User: The target is an aminoglycoside phosphotransferase domain-containing protein from Paenibacillus.

Target sequence: MERLDEVIWVEKTSFVDELLGQELTVSSIPAGLEADVMKFCSRTDCAVLKIWNKTSNPDVHFQHGLLAALRHRGISVSTSHGWGYTPSRHKVLLTSYDGCPPSTITTQHAKDFADLLLGLHQLSVRELEPALLKTYDFIPYFYPGIEEHQDIRAELLPLVKISELKQNKLIHGDFNLGNILDNQGKYTIIDWTNAQLGDARYDLAWSSFLIHIYNGEMLASAFRNAYLSGSEFDTEKIRRFEAIACLRWLLLLRTADVPRTETTIQRVNDIIIGNKYLNTTLVLV

Starting minibinder: GEEERRKFEEFFRVLREHSAVMARLEAAGGKDPELIAEAARLKRRIFELAREIHELQLAREAQ

All structures and binding effects here are computed predictions, with no experiment behind them.

The first mutant puts methionine in place of the binder's Phe12, which rests against target Ile8. Does it bind more or less avidly?

Expert: More avidly, the prediction suggests, so it becomes the working design. Met12 also rests against Ile8, leaving the gain unexplained by contacts alone.

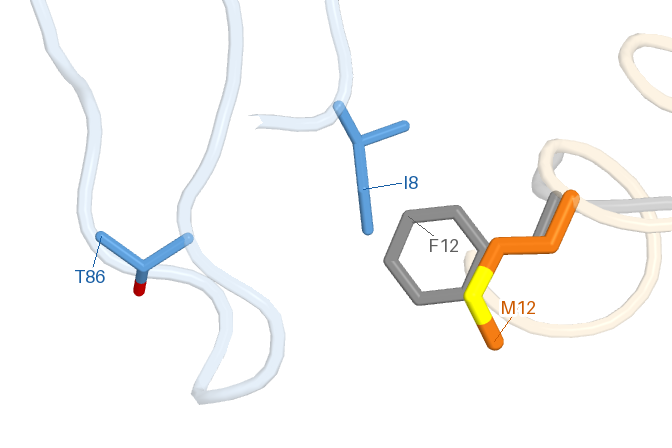
Methionine in place of Phe12 near target Ile8 and Thr86, with the old side chain gray, the new one orange and target residues blue. The close-ups each come from a single predicted structure, whose polar contacts are dashed; only those that persist from model to model count as bonds in the text.

User: Next come histidine in place of Glu4, isoleucine in place of Leu15 and tyrosine in place of Lys43. Glu4 forms a salt bridge with target Arg89, Leu15 grazes target Ile8 and Trp9, and Lys43 grazes target Val10. Would these swaps make the binder better?

Expert: Probably not; it is predicted to be far worse, so the working design stands. The mutant cannot be placed reliably on the target, and no single swap can be blamed.

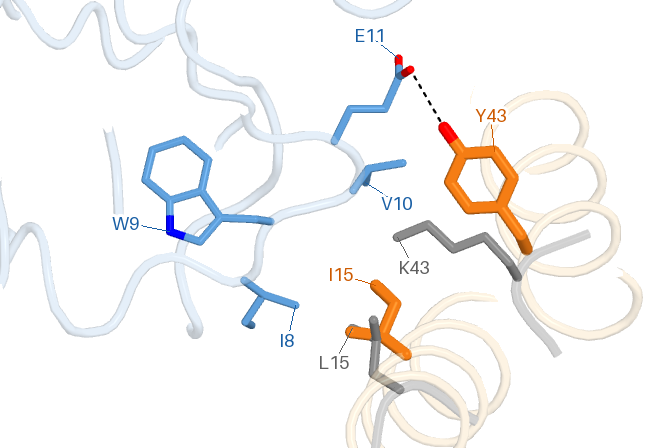
Isoleucine in place of Leu15 and tyrosine in place of Lys43, with target Ile8, Trp9, Val10 and Glu11.

User: Take just histidine in place of Leu15, which only brushes target Ile8 and Trp9. True or false: this mutant binds less tightly than the working design.

Expert: False; it is predicted to bind far more tightly, and the swap is kept. His15 packs against Ile8 and hydrogen-bonds to the Trp9 backbone. Binder Phe8, Ile46 and Ala50 also gain contacts with target Pro87, Val10 and Trp83, respectively. Histidine's ring probably anchors the helix by combining packing with a bond that leucine's side chain cannot make.

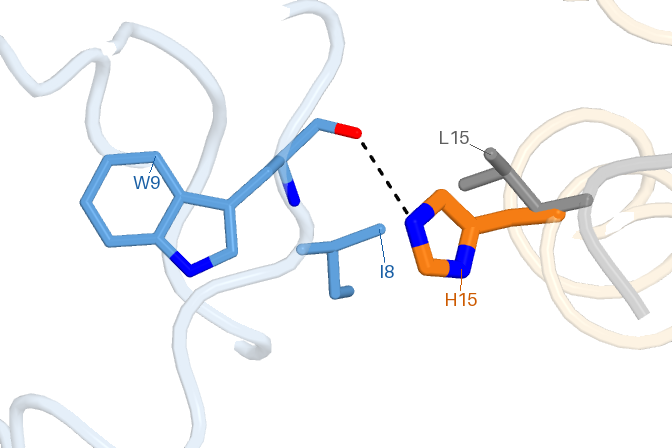
Histidine in place of Leu15, with target Ile8 and Trp9.

User: Consider methionine in place of Phe11 and tyrosine in place of Glu61. Phe11 lies against target Ile8, Val10 and Tyr85, while Glu61 hydrogen-bonds to target Asn57. Is binding tighter or looser than in the working design?

Expert: Far looser, as modelled, so neither swap stays. Met11 retains only Tyr85, and Tyr61 touches Asn57 without the hydrogen bond. The binder shifts, its His15 and Lys43 lose their bonds to the target backbone, and its Ala50 leaves target Trp83. The phenylalanine ring may be needed to span that hydrophobic patch, though either swap could contribute.

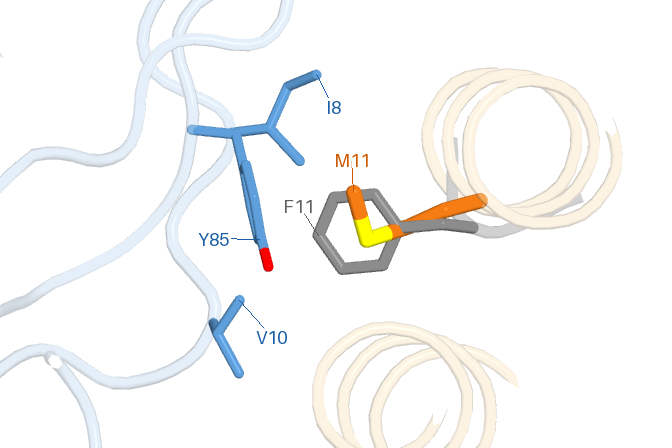
Methionine in place of Phe11, with target Ile8, Val10 and Tyr85.

User: What's the verdict on tryptophan in place of Phe8 and leucine in place of Phe47? Phe8 contacts target Ile8, Tyr85, Pro87 and Arg89; Phe47 contacts target Val10, Glu11, His61 and Trp83.

Expert: Favourable: predicted binding improves, and both join the working design. Trp8 keeps Ile8, Tyr85 and Arg89, Leu47 keeps Val10 and Glu11, and binder Ile53 loses target Tyr85. With contacts only lost, the gain has no clear explanation, and neither swap can take sole credit.

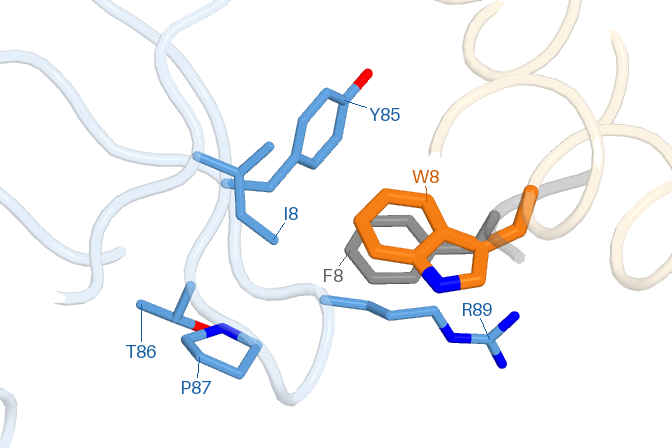
Tryptophan in place of Phe8, with target Ile8, Tyr85, Pro87 and Arg89.

User: Now take isoleucine in place of His15, leucine in place of Ile46 and lysine in place of His54. His15 engages target Ile8 and the Trp9 backbone, Ile46 touches target Val10, and His54 touches target Asp59 and hydrogen-bonds to target Lys91. Is binding more or less avid?

Expert: Far less avid, by the prediction, and the mutant is dropped. No dependable binding position emerges. Isoleucine cannot make histidine's hydrogen bond, and Lys54 might repel target Lys91, but these are only inferences.

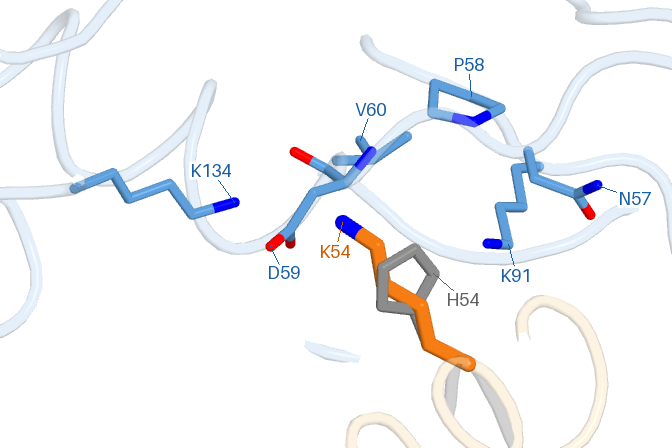
Lysine in place of His54, with the mutant laid onto the earlier design's pose near target Asn57, Asp59 and Lys91.

User: Would leucine in place of Phe11, leucine in place of Ile46 and glutamine in place of Ala50 make the binder better? All three old residues touch target Val10; Phe11 also meets target Ile8 and Tyr85, and Ala50 meets target Trp83.

Expert: Probably not; the computed result is far worse, so none is kept. Leu11 reaches only Tyr85, Leu46 scarcely meets Val10, and Gln50 lies against target His61, Trp83 and Tyr85. Binder Lys43 gains a salt bridge to target Glu11 and binder Leu47 reaches His61, but His15 loses its bond to the target backbone. Looser packing around Val10 may outweigh the additions.

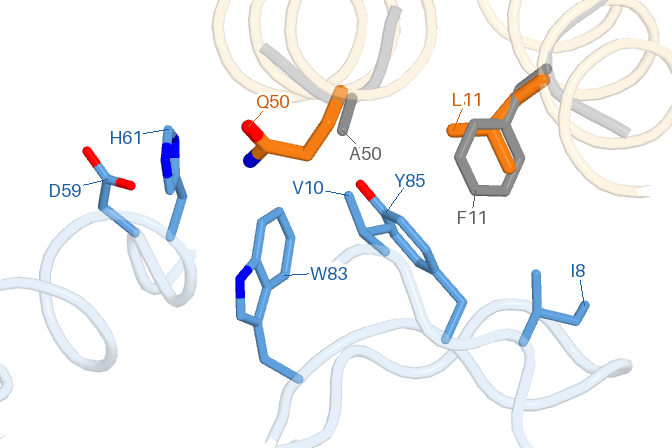
Glutamine in place of Ala50 and leucine in place of Phe11, with target Ile8, Val10, His61, Trp83 and Tyr85.

User: True or false: tyrosine in place of Met12, which sits against target Ile8, gives weaker binding than the working design.

Expert: True, it is predicted to bind less tightly, so Met12 stays. Tyr12 keeps Ile8 and hydrogen-bonds to target Arg89. Binder Leu47 gains target His61 and binder Ala50 gains target Tyr85, while binder Trp8 loses Ile8. The new bond may not repay the cost of taking a hydroxyl out of water, but the contacts do not settle it.

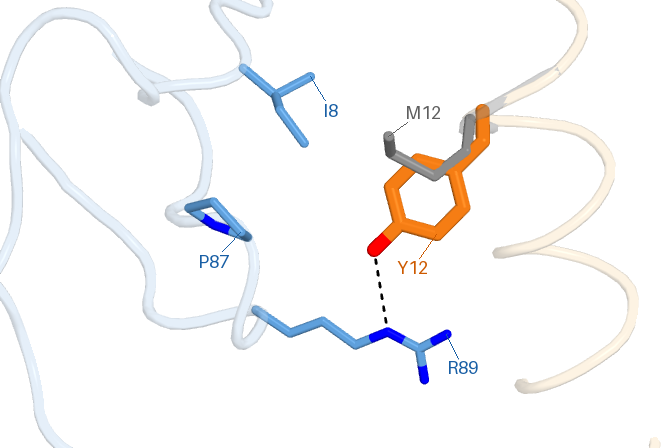
Tyrosine in place of Met12, with target Ile8, Pro87 and Arg89.

User: Suppose leucine goes in place of Lys43, which hydrogen-bonds to the backbone of target Val10, and tyrosine in place of Ile46, which leans on that valine. Does this mutant bind more tightly or more loosely?

Expert: Much more loosely, as computed, and the working design is unchanged. Leu43 has no lasting target contact, and Tyr46 meets target Ile8 as the binder shifts. Binder Met12 gains target Pro87, and binder His54 bonds to target Asp59 and touches target His61. However, binder Trp8 loses Ile8, and binder Phe11 loses target Val10 and Tyr85. Removing a backbone bond while adding bulk plausibly unseats the binder.

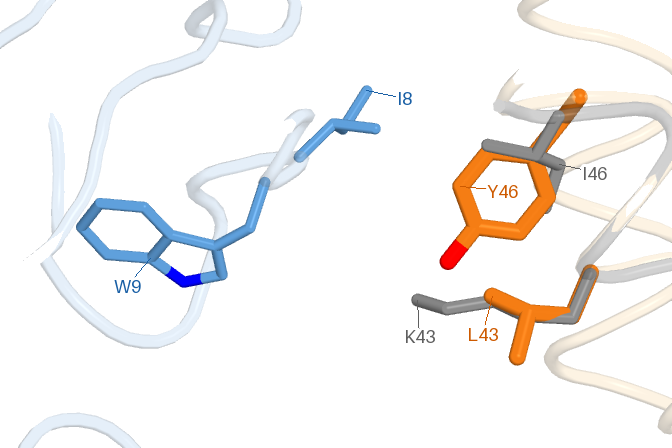
Tyrosine in place of Ile46 and leucine in place of Lys43, with the old binder laid onto the new pose near target Ile8 and Trp9.

User: What's the verdict on phenylalanine in place of Arg5 and glutamate in place of Phe11? Arg5 skims target Arg89, and Phe11 covers target Ile8, Val10 and Tyr85.

Expert: Unfavourable, with far weaker predicted binding; both are discarded. The modelled complex is too uncertain to show contacts. Burying a charge against that hydrophobic patch is a likely cost, though its effect is not isolated.

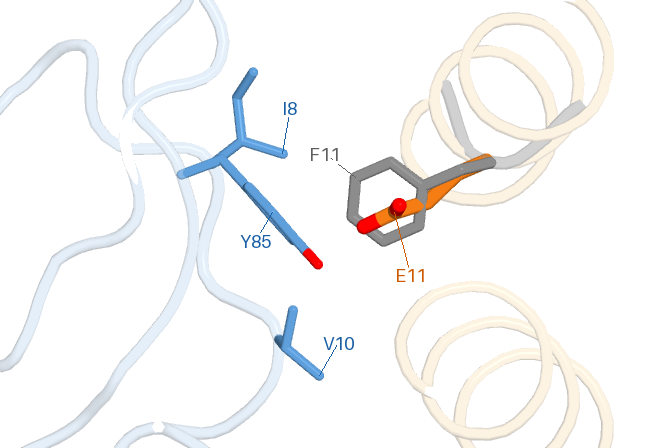
Glutamate in place of Phe11, with the mutant laid onto the earlier design's pose near target Ile8, Val10 and Tyr85.

User: Next are glutamate in place of Arg5, phenylalanine in place of Met12 and glutamine in place of Lys43. The old residues respectively skim target Arg89, touch target Ile8 and bond to the target's Val10 backbone. Does the binder hold on more or less avidly?

Expert: More avidly, the prediction indicates, and all three enter the working design. Glu5 forms a salt bridge with Arg89, Phe12 contacts Ile8 and Arg89, and Gln43 preserves the backbone bond. Binder Ala50 gains target Tyr85, while binder Trp8 loses Ile8. Offering Arg89 an opposite charge probably helps, but the gain belongs to the set.

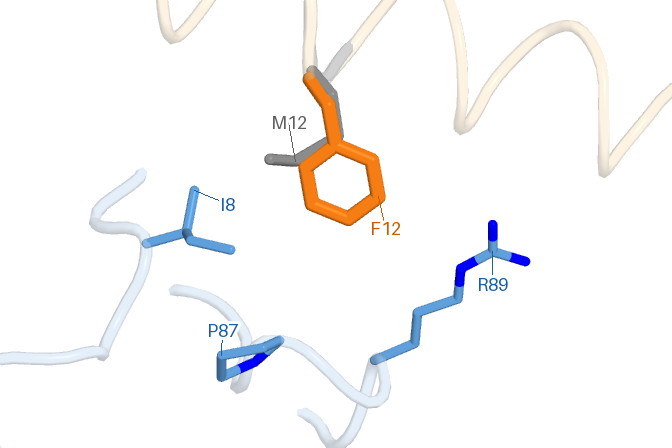
Phenylalanine in place of Met12, with target Ile8, Pro87 and Arg89.

User: Would glutamine in place of His54 and leucine in place of Glu61 improve the binder? His54 rests on target Asp59 and hydrogen-bonds to target Lys91; Glu61 hydrogen-bonds to target Asn57.

Expert: Probably not; it looks far worse in the prediction and is set aside. Gln54 only grazes target Pro58, Asp59 and Lys91, Leu61 touches Asn57 without bonding, and binder His15 loses its bond to target Trp9. The lost hydrogen bonds are a plausible cause.

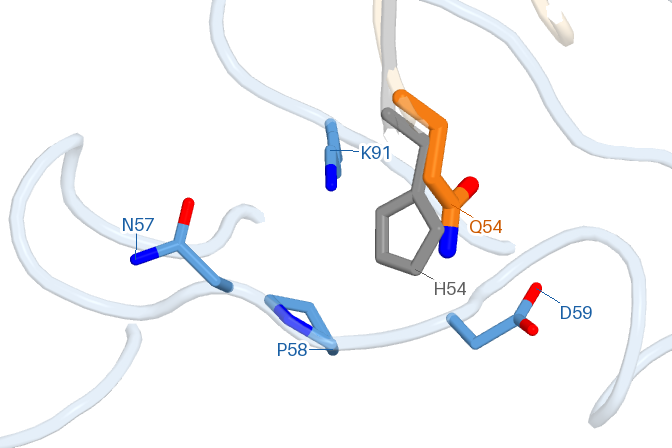
Glutamine in place of His54, with target Asn57, Pro58, Asp59 and Lys91.

User: True or false: phenylalanine in place of Leu58, which hardly reaches target Asn57, makes binding less tight.

Expert: False; predicted binding is roughly equal, and Leu58 stays. Phe58 packs against target Tyr136, while binder Glu61 loses its bond to Asn57. The two changes may cancel.

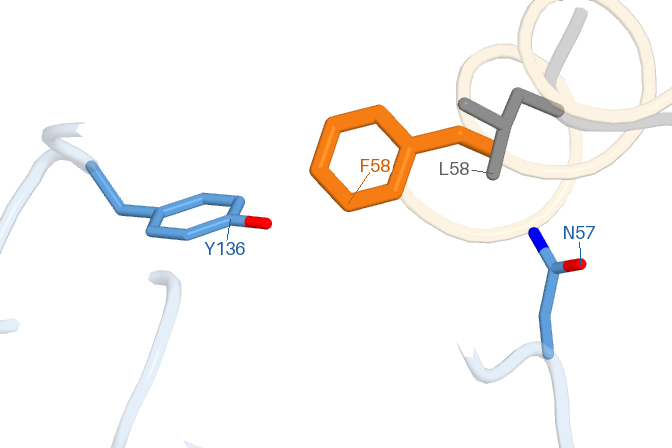
Phenylalanine in place of Leu58, with target Asn57 and Tyr136.

User: Consider glutamine in place of Glu5, phenylalanine in place of Leu47 and leucine in place of Glu61. Glu5 pairs with target Arg89, Leu47 touches target Val10 and Glu11, and Glu61 bonds to target Asn57. Is binding tighter or looser?

Expert: Looser, as predicted, so the working design holds. Gln5 makes a hydrogen bond to Arg89 instead of a salt bridge, Phe47 adds target His61, and Leu61 merely touches Asn57. The target's Trp9 backbone bonds to binder Gln43 instead of His15. Binder Phe12 gains target Pro87, and binder Ala50 loses target Tyr85. The added packing may not compensate for the weaker polar pairing.

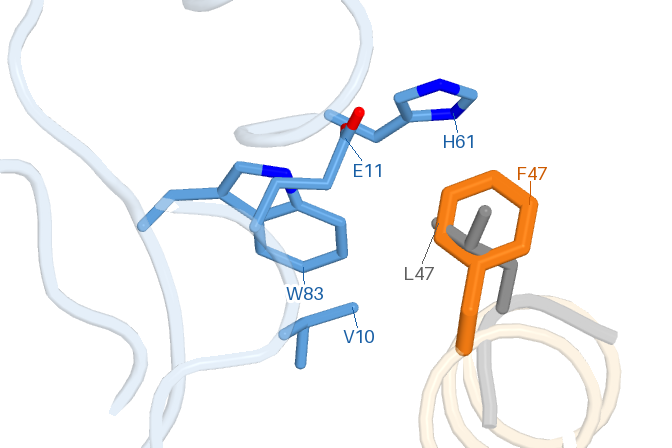
Phenylalanine in place of Leu47, with target Val10, Glu11, His61 and Trp83.

User: What's the verdict on arginine in place of Glu5, the salt-bridge partner of target Arg89, and valine in place of Ile46, which lies against target Val10?

Expert: Unfavourable: expected binding is far weaker, and neither is adopted. Arg5 finds no stable target contact, while Val46 still meets Val10. Binder Gln43 again takes over the bond to target Trp9 from His15. Repulsion from Arg89 is a likely factor, though the smaller valine may contribute.

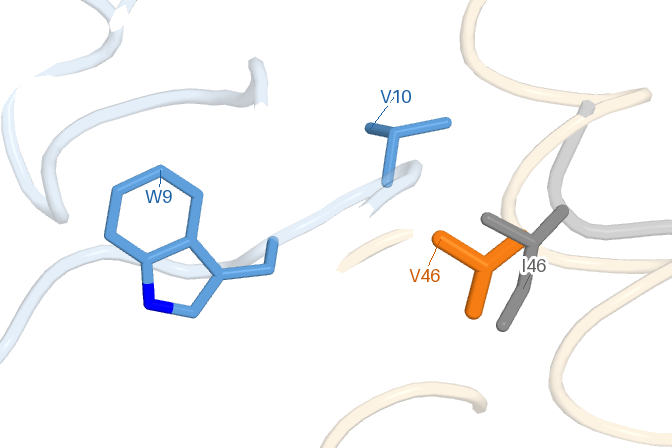
Valine in place of Ile46, with target Trp9 and Val10.

User: Which design comes out best, and what does this target want?

Expert: The best is the current working design: GEEEERKWEEFFRVHREHSAVMARLEAAGGKDPELIAEAARLQRRILELAREIHELQLAREAQ

It is predicted to bind far better than the start. It carries Glu5, Trp8, His15, Gln43 and Leu47, with position 12 back to phenylalanine.

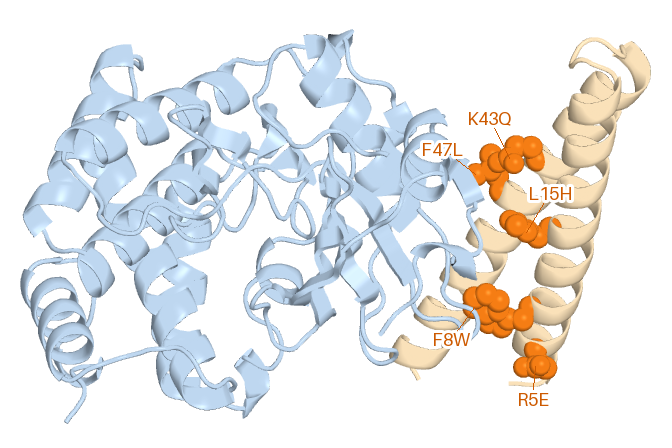
The whole final complex, with the target pale blue, the binder pale orange and side chains that differ from the start as orange spheres.

The predictions favor hydrophobic cover over target Ile8, Val10 and Tyr85, bordered by hydrogen bonds to the target backbone. On the binder's first helix, His15 has the clearest support, since that swap alone brings a large predicted gain along with a bond to target Trp9. Phe11 spans the hydrophobic patch, Trp8 and Phe12 pack alongside, and an acidic residue at position 5 complements target Arg89.

On the second helix, they favor glutamine or lysine at 43 to bond to the target's Val10 backbone, with Ile46, Leu47 and a small Ala50 around that valine. Farther along, binder His54 and Gln57 bond to target Lys91, and binder Glu61 to target Asn57. Position 58 tolerates leucine or phenylalanine.

They disfavor tyrosine at 12, and mutants that replace Phe11, His15, Ile46, His54 or Glu61, although those five replacements occur only alongside other swaps, so their individual costs are uncertain. New contacts alone are a poor guide, as several mutants add some and still have weaker predicted binding.